A nanobody against a CARD domain-containing protein

A methionine sits among the helices of this CARD domain-containing protein from Oryzias melastigma, on a surface that mixes greasy and charged side chains. All structures and binding outcomes here come from computation, not experiment.

Target: FSAQNLREIRPKFIENVSDPTLKKLLLKLRQCEVITSNEEEKVRAPELKSERARILFDTVKNKGEKASSILMKSLQEEDEFCFDNLMLGIDQ

Starting nanobody: QVQLVESGGGLVQPGGSLRLSCAASGFISRRDFMSWVRQAPGEGFEWVSSISGGGYTFDGDSAKGRFTTSRDDAKNTLYLQMSNLQPEDTGVYYCATGRYWDDIDLFKSWGQGTQVTVSS

Folding the sequences together gives this model.
Amino acid sequence: FSAQNLREIRPKFIENVSDPTLKKLLLKLRQCEVITSNEEEKVRAPELKSERARILFDTVKNKGEKASSILMKSLQEEDEFCFDNLMLGIDQ
Amino acid sequence: QVQLVESGGGLVQPGGSLRLSCAASGFISRRDFMSWVRQAPGEGFEWVSSISGGGYTFDGDSAKGRFTTSRDDAKNTLYLQMSNLQPEDTGVYYCATGRYWDDIDLFKSWGQGTQVTVSS
């Protein structure tokens, strides 16, 4: 995923991703070693779902395009509807 | 049940430009990606680029900075504008569709390809 695509997708991801999907993404990204246990703990710490989503997205984005592609492929696998709506550029 | 037909290939000198087209007949879901893939003589397939139903483009290493992918939904047509072509860009360029970008093995429909030859 390019920096431009990620910039446009970021607010939609934060708004629309569900808490069950975030938990599945965290599990998958830890299994793939994209994020560390410390980074997972930081993502899980906030009470607000939107803040957890923001931290996860930004943590992965800052690791580069390969990490970001793993996140987005994981989202497609775990929540195809959310992923498809992001790729259409339309709010849910 | 979609048919894909590529066109616009040909012979061009190094540094030249070509615009490839892929006309689709039949239905392509807006949730599917349309992709360009190429195959050099004696080599495997290389993913070139993809575009989502919403117009987000995804570029492989060979496309970055030189190739632009676009779609015209009214004409049901995918385009690849190639610039600054080099001999290593020589190959058959295929149009494909599928649920995934860059995962060539998972593409559902393929065209027959159009030849691009870059030679002095």

Numbering is sequential along each chain, not by an antibody scheme. Mutations are always in the nanobody, and each variant is built on and compared with the reference, the best design so far.

1. Problem: What does F33W, in CDR1, do? Solution: Computed binding goes down sharply. F33 rests against target F83 and M87, but the tryptophan variant has no reliable placement. The larger ring may not fit this hydrophobic patch.

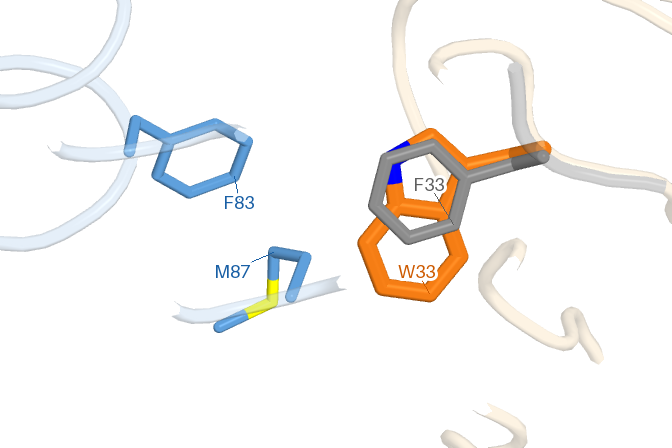
F33W beside target F83 and M87, with the old side chain gray, the new one orange and target residues blue. Throughout, dashed lines are the polar contacts of just the one model drawn; a bond that most other predictions lack is treated as absent in the text.

2. Problem: How does Y56L/R99T/D103W, in CDR2 and CDR3, fare? Solution: It is a far poorer predicted binder, with an uncertain pose. Y56 lies against target N5, E8 and M87, while R99 forms salt bridges with target E80 and D84, and D103 with target K73. Removing both charges is plausibly costly, though no mutation is isolated.

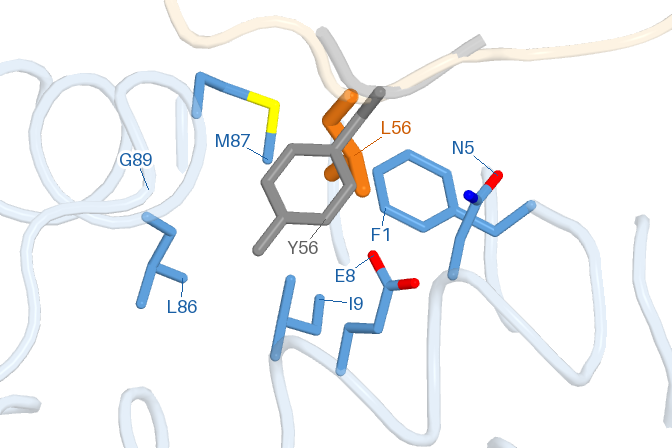
Y56L with target N5, E8 and M87.

3. Problem: What follows from G53V/G54F/Y56Q, all in CDR2? Solution: The variant is predicted to bind much more weakly and cannot be placed with confidence. G53 grazes target M87 and L88, and G54 makes a backbone hydrogen bond with M87. Added bulk may crowd this close approach, or the missing tyrosine ring may matter.

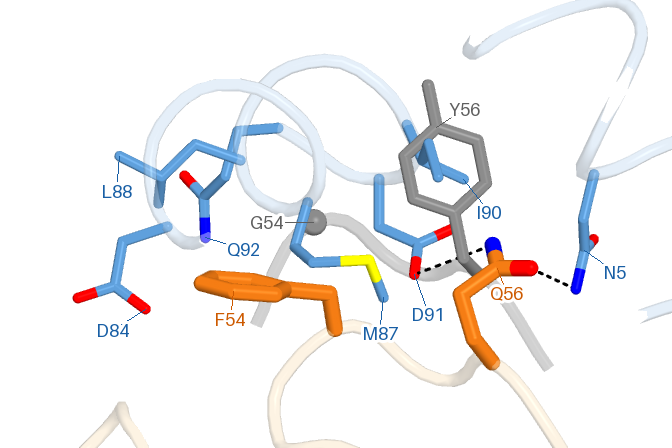
Y56Q and G54F with target N5, M87 and L88.

4. Problem: What is the effect of F33L/D102G/D103N, in CDR1 and CDR3? Solution: The set is expected to hurt badly, and no dependable pose emerges. It removes the ring beside target F83 and both aspartates that pair with target K73. Either loss could contribute.

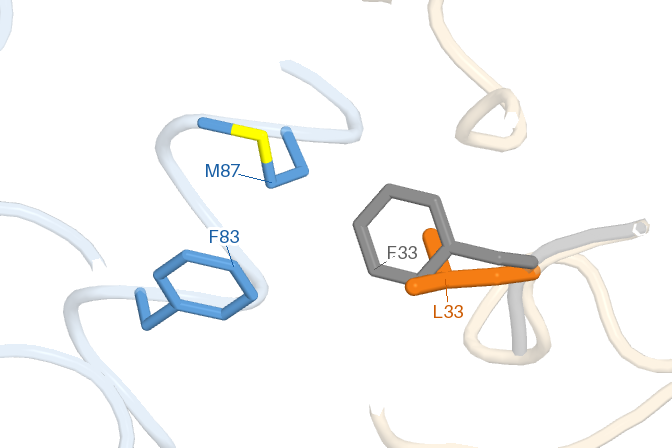
F33L with target F83 and M87.

5. Problem: How does R31F/F33L/Y100R, in the same two loops, compare? Solution: Computed binding goes down. F31 touches target D84 and L88 but cannot keep arginine's salt bridge to D84, and L33 makes no lasting contact. R100 keeps the tyrosine's contact with target Q76, adding a hydrogen bond to it and a salt bridge to target E77, while binder D103 loses target K73. The losses apparently outweigh the gains.

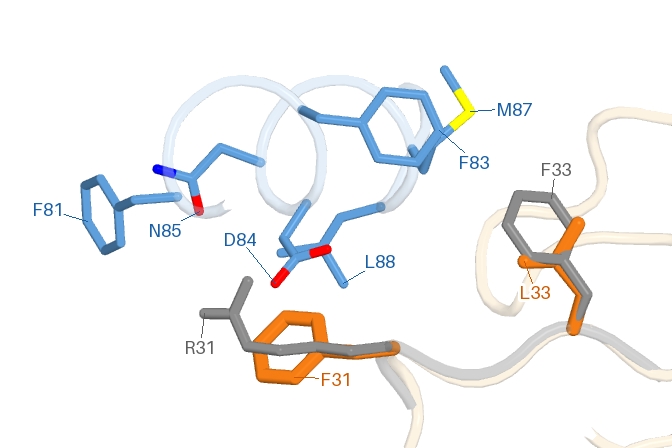
R31F and F33L with target F83, D84, M87 and L88.

6. Problem: What does F58Y, in CDR2, do? Solution: It is predicted to be strongly deleterious. F58 sits against target F1, and one added hydroxyl leaves the pose unresolved. A polar group may be hard to accommodate in these greasy surroundings.

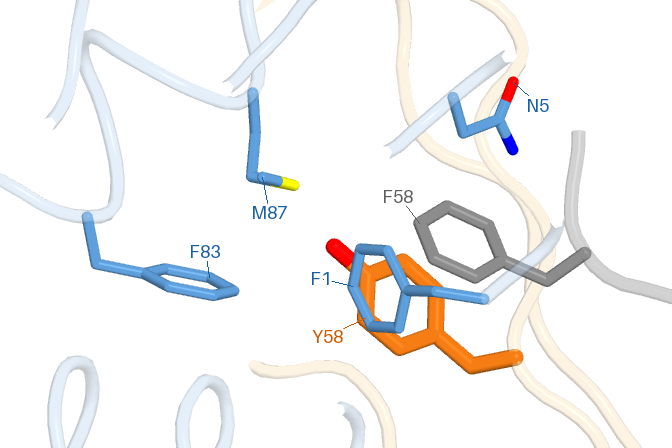
F58Y with target F1, N5, F83 and M87.

7. Problem: How does Y56K/R99T/W101L, in CDR2 and CDR3, fare? Solution: This is a much poorer predicted binder, lacking a trustworthy pose. It gives up the Y56 ring, the R99 salt bridges and the tryptophan that spans target F1, M72, K73 and F83. Their separate costs are unknown.

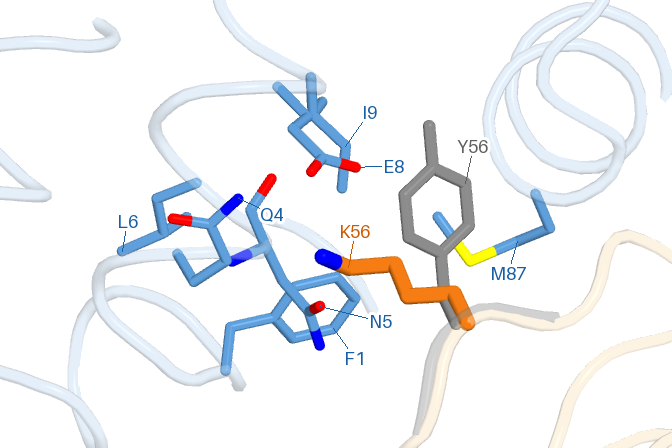
Y56K laid onto the earlier design's pose, with target N5, E8 and M87.

8. Problem: What comes of R31F/F33L/F58W, in CDR1 and CDR2? Solution: Computed binding falls steeply, and the pose is uncertain. The first two mutations still allow a pose in variant 5, so suspicion falls on a bulky tryptophan beside target F1, although that variant also differs at binder position 100.

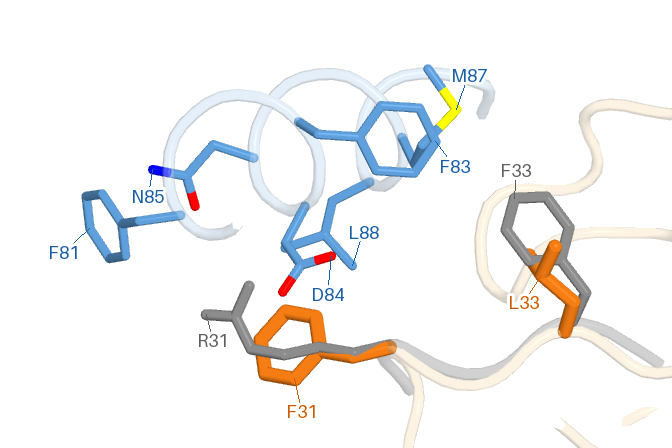
R31F and F33L with target F83, D84, M87 and L88.

9. Problem: And F33L/T57V/F58W, in those same loops? Solution: The variant is predicted to bind far more weakly, with no settled placement. The T57 backbone hydrogen-bonds to target N5 in the reference, but the F33L/F58W pair shared with variant 8 is the likelier cause, since it alters both rings facing target F1 and F83.

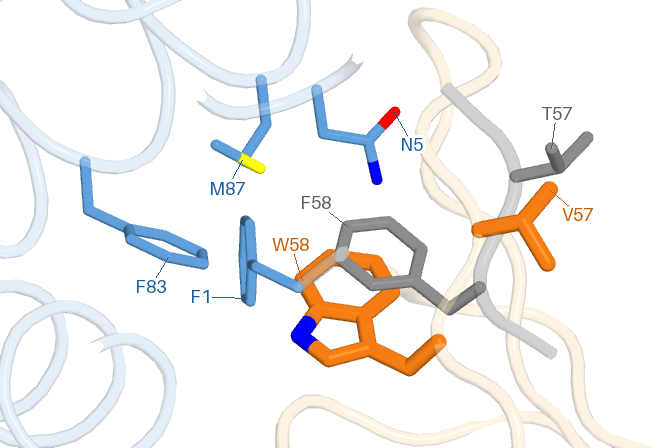
F58W and T57V with target F1, N5, F83 and M87.

10. Problem: What does T57V/W101F/D103E, in CDR2 and CDR3, do? Solution: It is a better predicted binder and becomes the reference. V57 loses the hydrogen bond to target N5, F101 keeps only target K73 of the tryptophan's partners, and E103 preserves the K73 salt bridge. Binder F33 loses target M87, but Y56 gains target F1 and F58 gains target M72. The smaller ring may let its neighbors settle in, though credit belongs to the set.

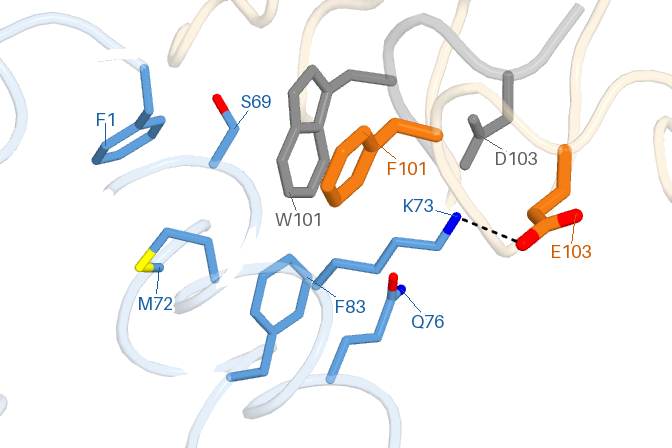
W101F and D103E with target F1, M72, K73 and F83.

11. Problem: How does G54R/Y56R/F58V, all in CDR2, compare? Solution: These mutations are expected to hurt greatly, and the variant finds no convincing pose. Y56 and F58 together cover target F1, I9, M72 and M87, a hydrophobic surface probably ill served by arginine and a short valine. R54 also adds bulk where glycine meets the target backbone.

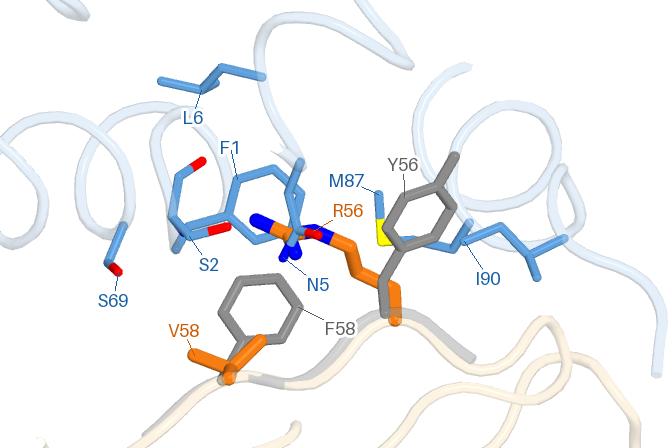
Y56R and F58V laid onto the earlier design's pose, with target F1, N5 and M87.

12. Problem: What does Y56T, in CDR2, do alone? Solution: Computed binding drops a long way. Threonine still touches target F1, N5 and M87 but loses E8 and I9. The position seems to need the reach and breadth of tyrosine's ring, beyond simply a hydroxyl.

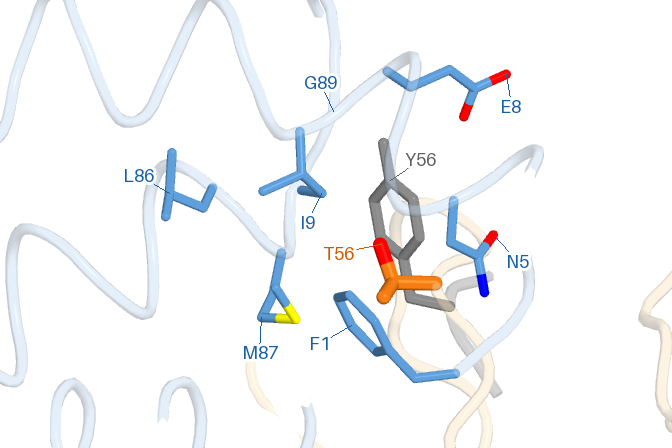
Y56T with target F1, N5, E8, I9 and M87.

13. Problem: What is the effect of D102G, in CDR3? Solution: The variant is predicted to bind more tightly and becomes the reference. Glycine gives up a salt bridge with target K73, but binder F101 gains a backbone hydrogen bond to K73 and contact with target Q76, while F58 reaches target F83. Glycine's flexibility may let the loop seat better, with E103 still available to pair with the lysine.

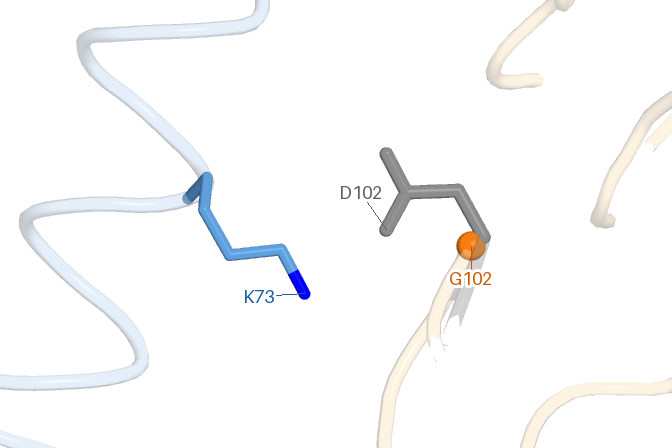
D102G with target K73.

14. Problem: What about R99G, in the same loop? Solution: It is predicted to be highly deleterious, leaving the pose in doubt. R99 bridges target E80 and D84, and its backbone hydrogen-bonds to target Q76. Glycine leaves those acids without this positive partner and may also loosen the loop.

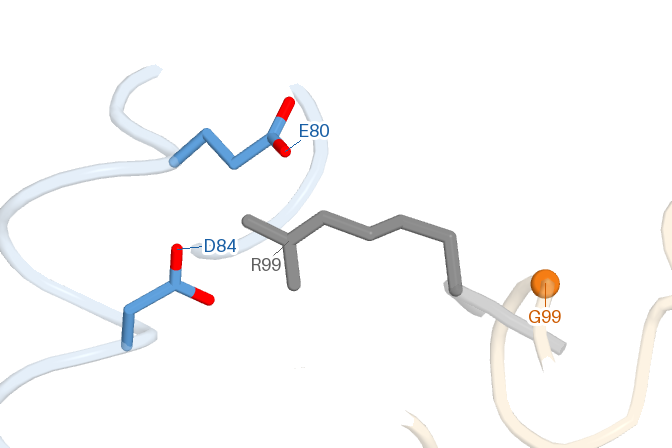
R99G laid onto the earlier design's pose, with target E80 and D84.

15. Problem: How does Y56L/R99Q/Y100F, in CDR2 and CDR3, fare? Solution: It is a far poorer predicted binder that cannot be reliably positioned. In the current reference, Y56 hydrogen-bonds to target E8, Y100 hydrogen-bonds to target E80, and R99 pairs with E80 and D84. Removing two hydroxyls and a charge probably serves these acids poorly.

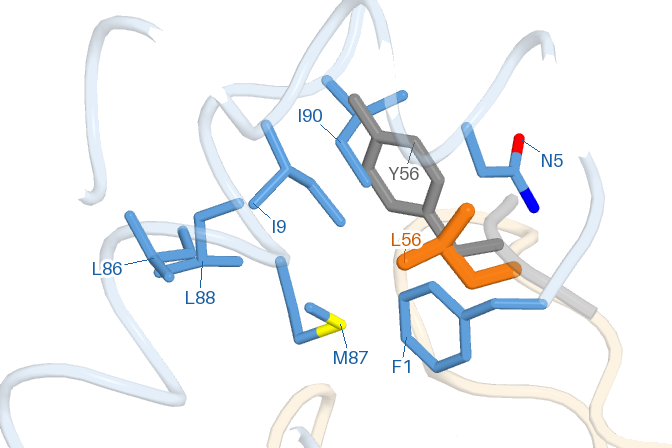
Y56L with target F1, N5, I9 and M87.

16. Problem: What does Y100W, in CDR3, do? Solution: Computed binding goes down heavily. Tryptophan lies along target K73, Q76 and E77 but lacks tyrosine's hydrogen bond to E80. Binder F58 also loses target F83, and F101 loses target Q76, suggesting that the larger ring unsettles the wider interface.

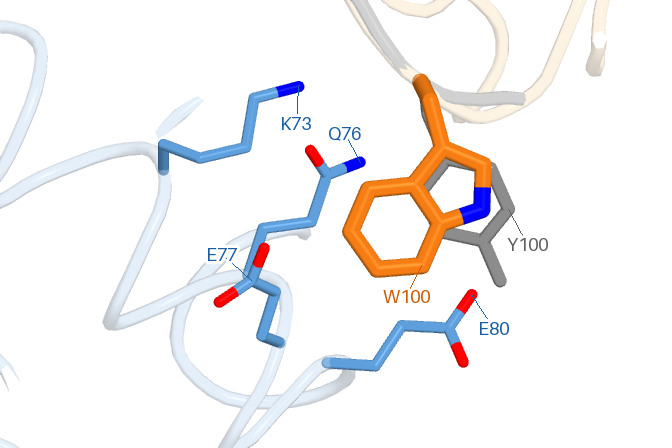
Y100W with target K73, Q76, E77 and E80.

17. Problem: What follows from G53S/G54S/L106A, in CDR2 and CDR3? Solution: The set is expected to help, and the variant becomes the reference. S54 hydrogen-bonds to the target M87 backbone, as glycine did, S53 brushes target L88, and position 106 has no persistent contact before or after. Binder R31 gains L88, while S52 loses its hydrogen bond and packing with M87. These exchanges do not clearly explain the gain.

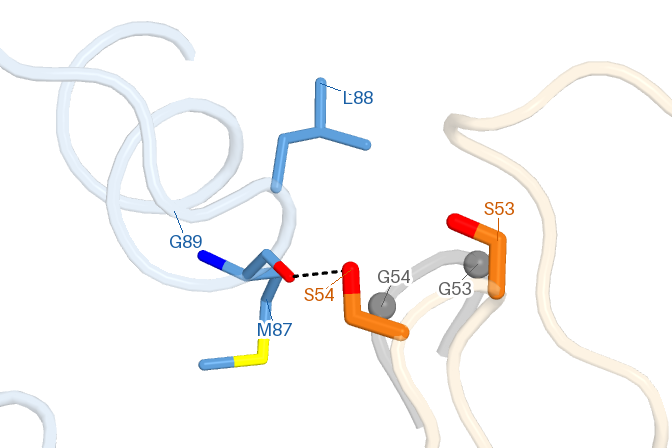
G54S and G53S with target M87, L88 and G89.

Variant 17 is the best design overall, carrying G53S/G54S/T57V/W101F/D102G/D103E/L106A. It is a far better predicted binder than the start, and its interface is modelled with confidence.

Final nanobody: QVQLVESGGGLVQPGGSLRLSCAASGFISRRDFMSWVRQAPGEGFEWVSSISSSGYVFDGDSAKGRFTTSRDDAKNTLYLQMSNLQPEDTGVYYCATGRYFGEIDAFKSWGQGTQVTVSS

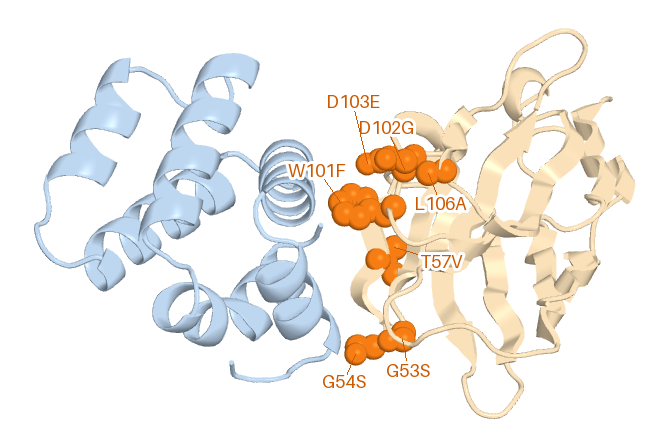
The final complex, with the target pale blue, the binder pale orange and side chains that differ from the start as orange spheres.

The predictions favor aromatic rings of particular sizes over the target's hydrophobic patch of F1, I9, M72, F83 and M87. The binder supplies phenylalanine at 33, 58 and 101, and tyrosine at 56, which also hydrogen-bonds to target E8. Small residues such as serine suit binder positions 53 and 54, beside target M87 and L88.

Around that patch, the predictions favor matched polar partners: binder R99 for target E80 and D84, R31 for target D84, Y100 for target E80, and an acid at 103 for target K73. Glycine does better than a second acid at binder position 102. The changes to avoid, each predicted to be very costly alone, are tryptophan at 33 or 100, a hydroxyl on the ring at 58, shortening Y56 to threonine and stripping the side chain from R99.